# A Helical Minibinder on the Loops of a tRNA-Binding Protein

A methionine on a surface loop, flexible and hydrophobic among several positively charged side chains, distinguished this site on a tRNA-binding protein from Solobacterium. A 92-residue minibinder was varied against it, each design being made from the running best and compared with it. Nothing was assayed: all structures and effects on binding were predicted by a model.

Target sequence: MAAEVKKEVSFDVFGQLDFRAGTILKVEDVEKSTKLTKLTVDLGEEEPRTIVCSLREVREDYQSVAGKQALFLVNLAPRKIMGIESHGMLVTLGYDDGIADTLLFPEHPLPNGTRAS

Starting binder: SPYDYVEELIYIFIDLAMNGHNEEEIAKLAKEAYLEWGKKAIKEAKSKEEAEELREDAINALDFVGIKVDKEELSEELEKEIKEFFKEEENQ

Co-folded model of the target and the binder:
Amino acid sequence: MAAEVKKEVSFDVFGQLDFRAGTILKVEDVEKSTKLTKLTVDLGEEEPRTIVCSLREVREDYQSVAGKQALFLVNLAPRKIMGIESHGMLVTLGYDDGIADTLLFPEHPLPNGTRAS
Amino acid sequence: SPYDYVEELIYIFIDLAMNGHNEEEIAKLAKEAYLEWGKKAIKEAKSKEEAEELREDAINALDFVGIKVDKEELSEELEKEIKEFFKEEENQ
Repeated sequence: MAAEVKKEVSFDVFGQLDFRAGTILKVEDVEKSTKLTKLTVDLGEEEPRTIVCSLREVREDYQSVAGKQALFLVNLAPRKIMGIESHGMLVTLGYDDGIADTLLFPEHPLPNGTRAS
Repeated sequence: SPYDYVEELIYIFIDLAMNGHNEEEIAKLAKEAYLEWGKKAIKEAKSKEEAEELREDAINALDFVGIKVDKEELSEELEKEIKEFFKEEENQ
């Protein structure tokens, strides 16, 4: 069953969030974690980013996301978790609905860094 | 492993932030979870150095989700726990 709709927000709240397409270049385990995954992501910037994500039951073979484009929130302040500095967030579907996390990716390949609107 | 307790904190904090609690209620419940699970992690740490790493990771979990609490107060609570736990280990 679908989750309850959150409170209404103004248009400018959405405008504050910077979502972009990025290509997952590498997928690595976080050594001390059974749940956290370290992604190296090309977002069209001078250097790729490190983004830590939490993959639940989405992938028994979660390595298969390597090479795919996905949607990222890129204007989060950097966060450190388990010794890794994470710069952004992978956007997925399913977590709040008890469904294994699933990627959002463009209908067709896009230049990395293309902004959602 | 003791890092499993820190991972559990991440999910607890996510659930608190997502379920419509007011900020005061979130802070109270997050403090309770932080202390409960943080103390468990420290007691399973293999060294004082690992326990300090676990304490830092627990504080970072609050920041990772964006929970608004007095992080210095909470950090001091686990610093006390580390000192007491490893003081006892030294005396055995």

At the outset, that methionine, target Met82, touched Tyr3, Val6 and Glu7 on the binder's first helix. Tyr3 and Glu7 also engaged the target loop running from Lys32 to Lys35. From the binder's third helix, Glu53 formed a salt bridge with target Lys32, while binder Asn60, Asp63 and Phe64 met the target stretch from Arg79 to Ile81. All substitutions below refer to the binder.

## Design 1: p.Glu7Thr

As far as binding the target went, p.Glu7Thr was predicted to be detrimental. In the first helix, the glutamate had hydrogen-bonded to target Ser33 and Thr34 and to the backbone of Thr34 and Lys35. With threonine, the binder could not be placed reliably. The short, uncharged side chain probably could not reproduce that network, and Glu7 stayed.

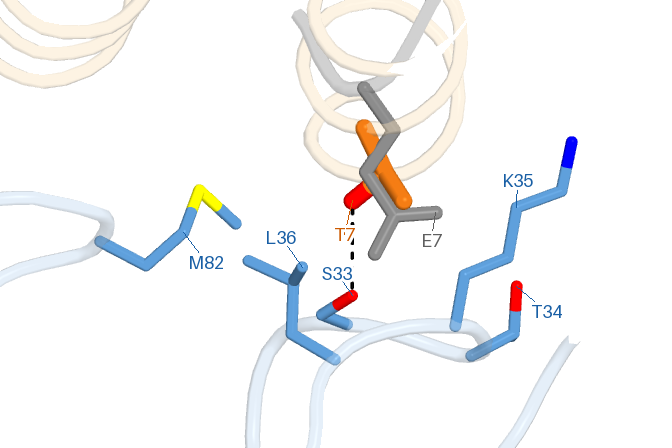
The p.Glu7Thr substitution, with the old side chain in gray, the new one in orange, and target Ser33 to Leu36 and Met82 in blue. These views use one predicted model apiece and draw its polar contacts as dashes; the text goes by what most predictions agree on, which may be fewer bonds.

## Design 2: p.Phe64Gln

With p.Phe64Gln, the binder was predicted to grip the target worse. Phe64, in the loop after the third helix, had rested against target Ile81, whereas the glutamine variant found no dependable binding arrangement. This alone did not show whether losing the ring or gaining the amide was responsible. The starting design remained the running best.

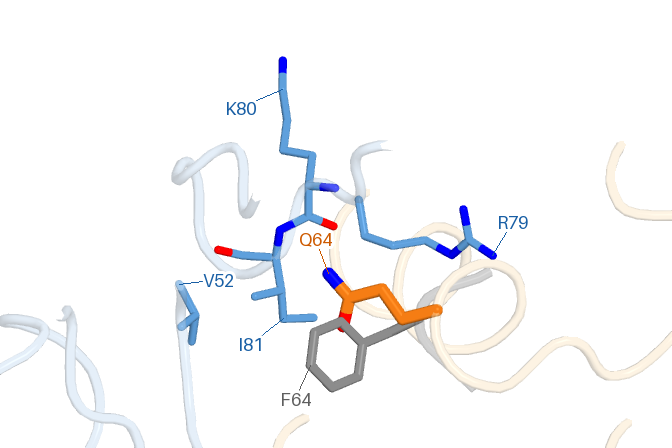
The p.Phe64Gln variant overlaid on the earlier pose, with target Val52, Arg79, Lys80 and Ile81.

## Design 3: p.Glu8Pro

Computed against the running best, p.Glu8Pro came out negative for binding. Binder Glu8 had only grazed target Lys35, yet its replacement left the binding geometry uncertain. Proline lacks the amide hydrogen that a helix normally uses, so it may have distorted the first helix beside Glu7. It was not kept.

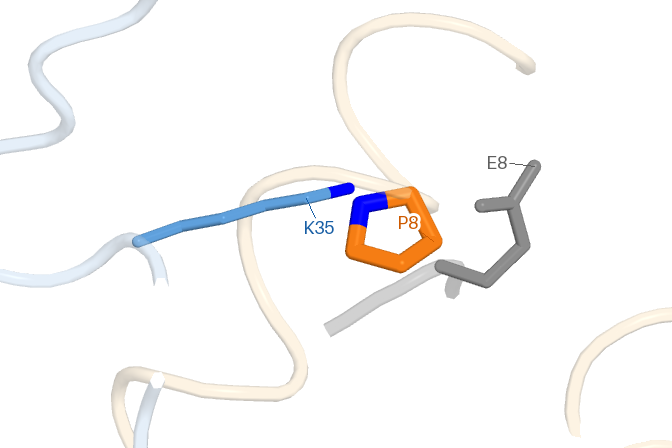
The p.Glu8Pro variant overlaid on the earlier pose, with target Lys35.

## Design 4: p.Tyr3Trp

When p.Tyr3Trp was put into the binder, predicted affinity roughly held. Near the start of the first helix, tyrosine had hydrogen-bonded to target Lys32 and lain against both Lys32 and Met82. Tryptophan kept only the packing against Lys32, suggesting that either aromatic ring could cover the lysine's hydrocarbon stem. Tyr3 was retained.

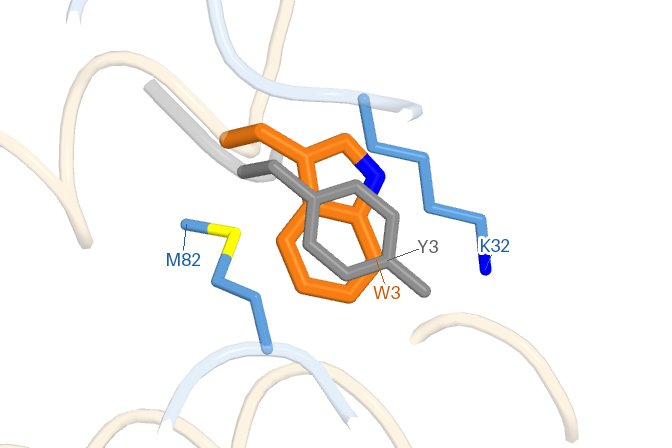
The p.Tyr3Trp substitution beside target Lys32 and Met82.

## Design 5: p.Asn60Asp

The predicted effect of p.Asn60Asp was stronger binding. This third-helix residue lost its hydrogen bond to the backbone of target Lys80 but still leaned on that lysine. Elsewhere, the backbone of binder Phe64 gained a hydrogen bond to target Arg79, and binder Tyr3 lost its bond to target Lys32. A negative charge plausibly suited the neighborhood of Arg79 and Lys80, although no salt bridge appeared. This design became the running best.

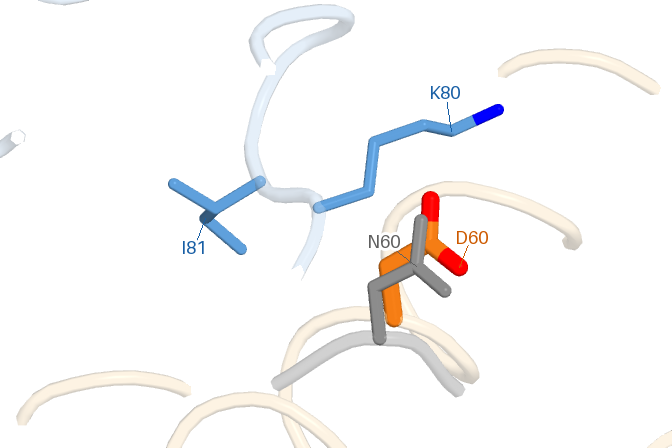
The p.Asn60Asp substitution beside target Lys80 and Ile81.

## Design 6: p.Glu7His

Once p.Glu7His was in the sequence, computed affinity was far lower. Glutamate had hydrogen-bonded to target Ser33 and Thr34 and nestled against Lys35 and Met82; histidine yielded no trustworthy placement. Its largely neutral ring can form hydrogen bonds, but apparently could not stand in for a carboxylate able to accept several at once. The substitution was dropped.

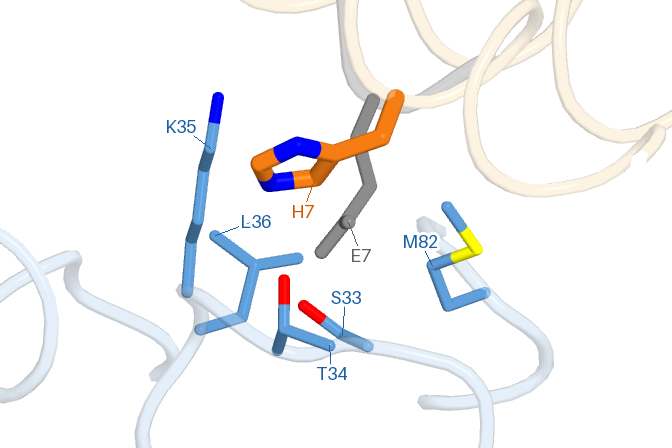
The p.Glu7His variant overlaid on the earlier pose, with target Ser33 to Leu36 and Met82.

## Design 7: p.Asp57Trp

For binding the target, p.Asp57Trp was modelled as beneficial. From the third helix, aspartate had touched only target Met82, whereas tryptophan spread across Lys32, Met82 and Gly83. Binder Tyr3 also regained its hydrogen bond to Lys32, and binder Ile10 came against Met82.

The broad indole probably made a better partner for methionine than a small charged group did, and glycine, having no side chain, lets a ring approach the backbone closely. Trp57, spanning two target loops, was carried forward with Asp60.

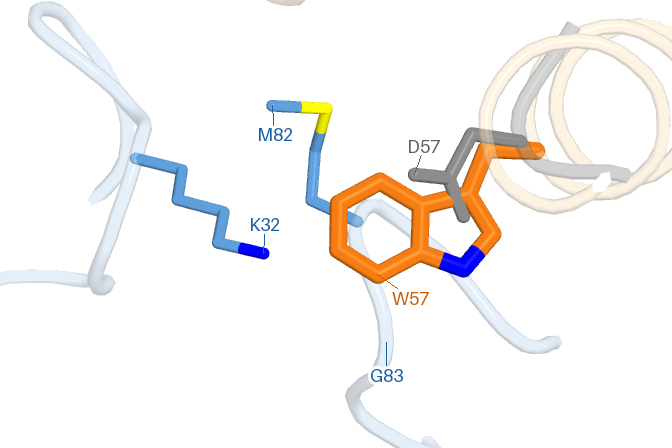
The p.Asp57Trp substitution beside target Lys32, Met82 and Gly83.

## Design 8: p.Tyr11Phe and p.Ile14Arg

With p.Tyr11Phe and p.Ile14Arg together in its first helix, the binder was expected to grip the target better. Tyr11 had contacted target Lys35, Ser54 and Glu57; phenylalanine kept the first two and exchanged Glu57 for Leu36 and Tyr95. Ile14 had lacked a consistent partner in the running best, while arginine lay against target Tyr95 and formed a salt bridge with Asp96. Binder Asp15 also came near Asp96, a potentially repulsive pairing.

Added nonpolar contact or the new charge pair could have helped, but neither substitution was made alone, so neither could be given the credit. Both entered the running best.

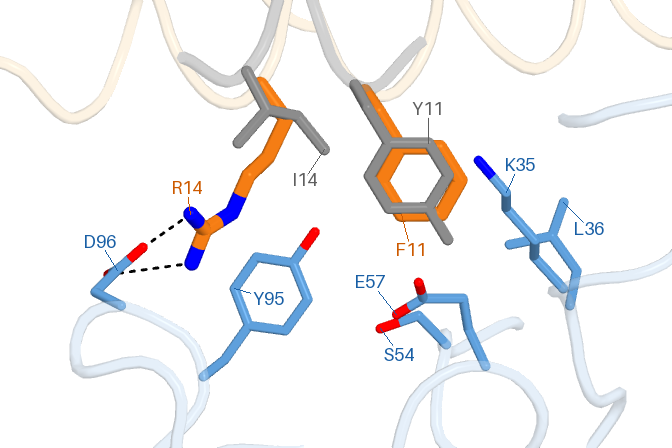
The p.Tyr11Phe and p.Ile14Arg substitutions with target Lys35, Leu36, Ser54, Glu57, Tyr95 and Asp96.

## Design 9: p.Glu7Tyr

Against the running best, the computed outcome of p.Glu7Tyr was strongly negative for binding. Tyrosine settled against target Lys35, Leu36, Ser54 and Glu57, giving up the glutamate's hydrogen bonds to Ser33 and the backbone of Thr34 and Lys35. Nearby, binder Asp4 and Val6 gained contacts, while Tyr3, Ile10 and Phe11 lost some. As with threonine and histidine, the likely problem was the missing carboxylate, for which new packing did not compensate. Glu7 stayed.

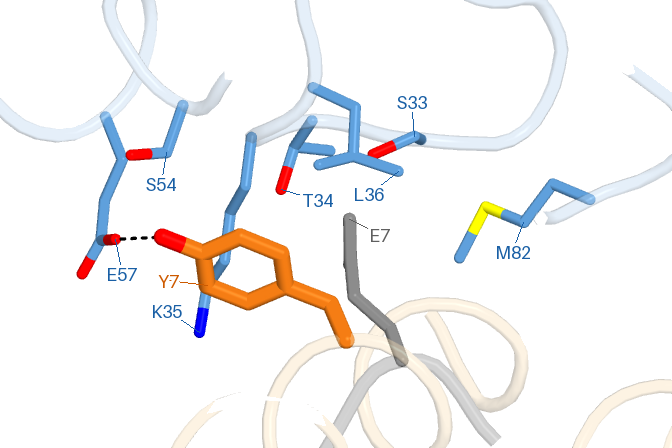
The p.Glu7Tyr substitution with target Ser33 to Leu36, Ser54, Glu57 and Met82.

## Design 10: p.Tyr3Glu

When p.Tyr3Glu went into the binder, predicted affinity fell. Glutamate still touched target Lys32, but lost the tyrosine's hydrogen bond and formed no salt bridge. Binder Phe11 parted from target Leu36, and binder Trp57 from target Gly83. Since tryptophan had been tolerated, aromatic surface seemed to matter more here than complementary charge. The running best was unchanged.

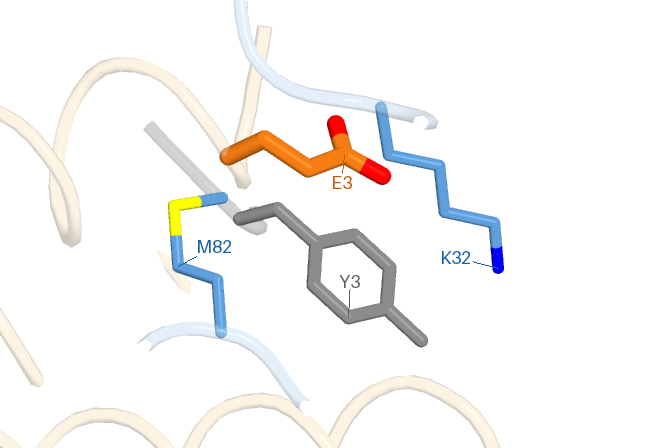
The p.Tyr3Glu substitution beside target Lys32 and Met82.

## Design 11: p.Phe64Gln

The expected effect of p.Phe64Gln, now made in the updated running best, was much weaker binding. The loop phenylalanine had again been touching target Ile81, and again the glutamine variant could not be positioned with confidence. Glutamine was thus disfavored in both backgrounds, for reasons the contacts did not reveal, and was set aside.

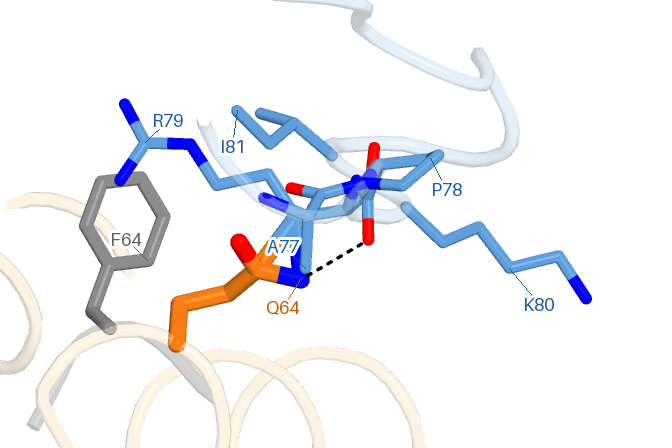
The p.Phe64Gln substitution beside the target stretch from Ala77 to Ile81.

## Design 12: p.Ile10Val

Once p.Ile10Val was in place, modelled affinity was essentially unchanged. On the first helix, isoleucine had met target Met82, and valine met neighboring Ile81 instead. Binder Glu7 added a hydrogen bond to the backbone of target Leu36. Either branched hydrophobic residue appeared adequate for this nonpolar patch, and Ile10 was retained.

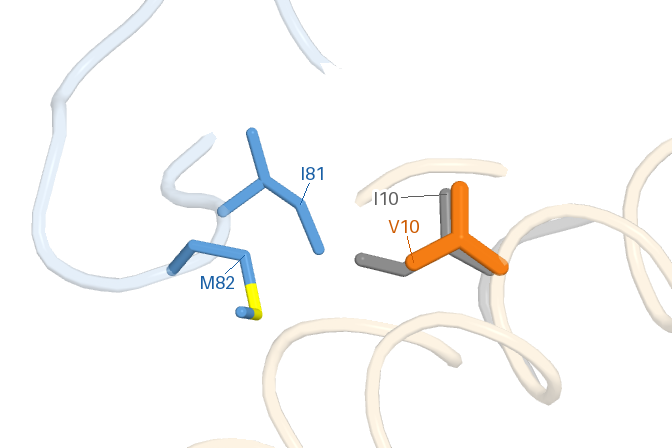
The p.Ile10Val substitution beside target Ile81 and Met82.

## Design 13: p.Tyr3Lys

As far as predicted binding went, p.Tyr3Lys was severely detrimental. The lysine remained against target Lys32 without the tyrosine's hydrogen bond. Binder Ile10, Phe11 and Trp57 lost touch with target Met82, Leu36 and Gly83, respectively, though Phe11 picked up target Glu57. Repulsion between the lysines may have compounded the loss of the ring, which would explain a heavier penalty than glutamate's. Tyr3 stayed.

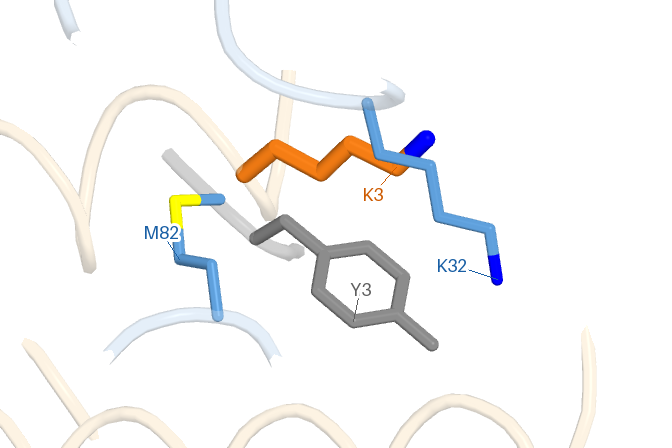
The p.Tyr3Lys substitution beside target Lys32 and Met82.

## Design 14: p.Asp60Trp

With p.Asp60Trp, the binder was computed to grip the target far worse. Tryptophan lay against target Lys80 as aspartate had, but binder Ile10 lost target Met82 and binder Phe11 lost target Leu36. Removing the negative charge while adding bulk to the third helix may have shifted how the whole binder sat. Asp60 was kept.

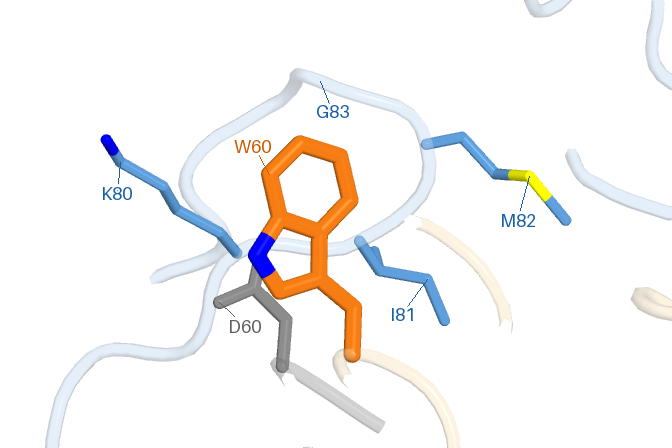
The p.Asp60Trp substitution beside target Lys80, Ile81, Met82 and Gly83.

## Design 15: p.Phe64Gly

Computed against the running best, p.Phe64Gly came out positive for binding. Glycine gave up the contact with target Ile81 and made no lasting one of its own. However, binder Val6 came against target Met82, the backbone of binder Ala61 hydrogen-bonded to target Arg79, and binder Asp15 no longer sat close to target Asp96.

The ring was therefore dispensable, and its loss alone could not explain the glutamine results. Glycine may have allowed a loop conformation that was costly for either larger residue. This design became the running best.

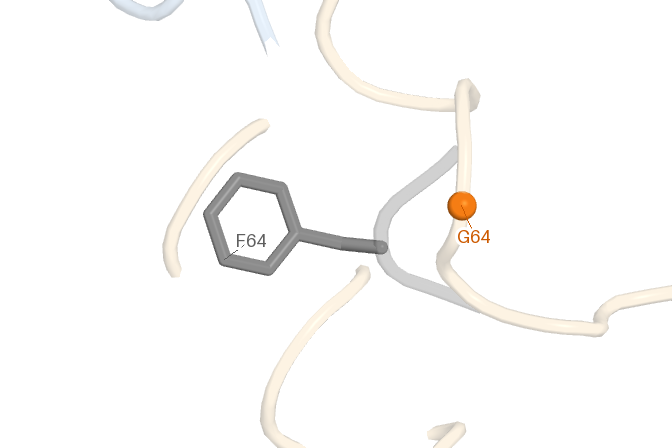
The p.Phe64Gly substitution, with the earlier binder overlaid on the new pose and no target residue near enough to be drawn.

## Design 16: p.Arg14Tyr

The predicted effect of p.Arg14Tyr was binding that was neither clearly stronger nor weaker. Both first-helix side chains rested against target Tyr95, and the arginine's salt bridge to target Asp96 was already absent from the running best. Either flat group, guanidinium or phenol, seemed to serve. Arg14 was retained.

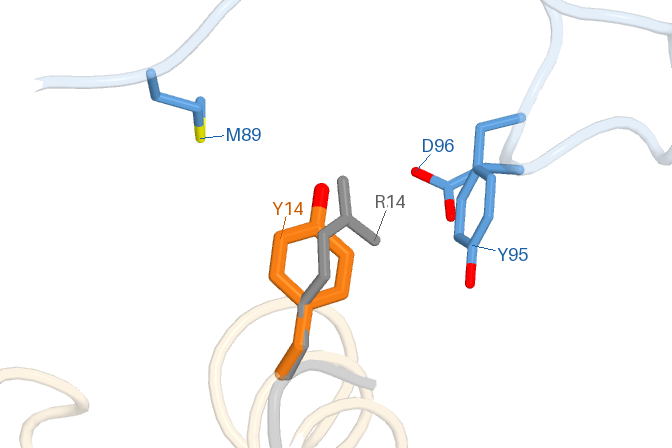
The p.Arg14Tyr substitution beside target Met89, Tyr95 and Asp96.

## The resulting binder

Design 15 was the best overall, carrying p.Tyr11Phe, p.Ile14Arg, p.Asp57Trp, p.Asn60Asp and p.Phe64Gly. It was predicted to bind far better than the start, and its interface was modelled with confidence.

Final sequence: SPYDYVEELIFIFRDLAMNGHNEEEIAKLAKEAYLEWGKKAIKEAKSKEEAEELREWAIDALDGVGIKVDKEELSEELEKEIKEFFKEEENQ

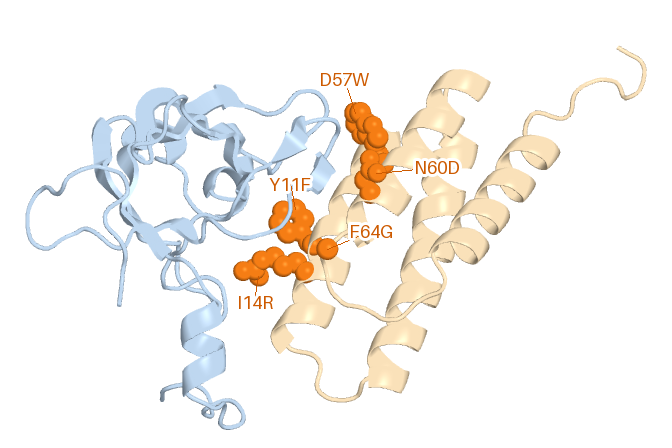
The final complex, with the target in pale blue, the binder in pale orange and side chains that differ from the start as orange spheres.

## What this target wanted from a binder

On the binder's first helix, the predictions favored glutamate at position 7, hydrogen-bonded into the target loop from Ser33 to Lys35, and an aromatic residue at position 3 against target Lys32. Phe11 and Arg14 were favored as a pair, although tyrosine served about equally at 14. Position 10 accepted isoleucine or valine beside target Ile81 and Met82.

On the third helix and the loop beyond it, they favored tryptophan at 57 across target Lys32, Met82 and Gly83, a small acidic residue at 60 beside target Lys80, and glycine at 64, with the nearby binder backbone bonding to target Arg79.

They argued against threonine, histidine or tyrosine at binder position 7, glutamate and especially lysine at 3, proline at 8, tryptophan at 60 and glutamine at 64.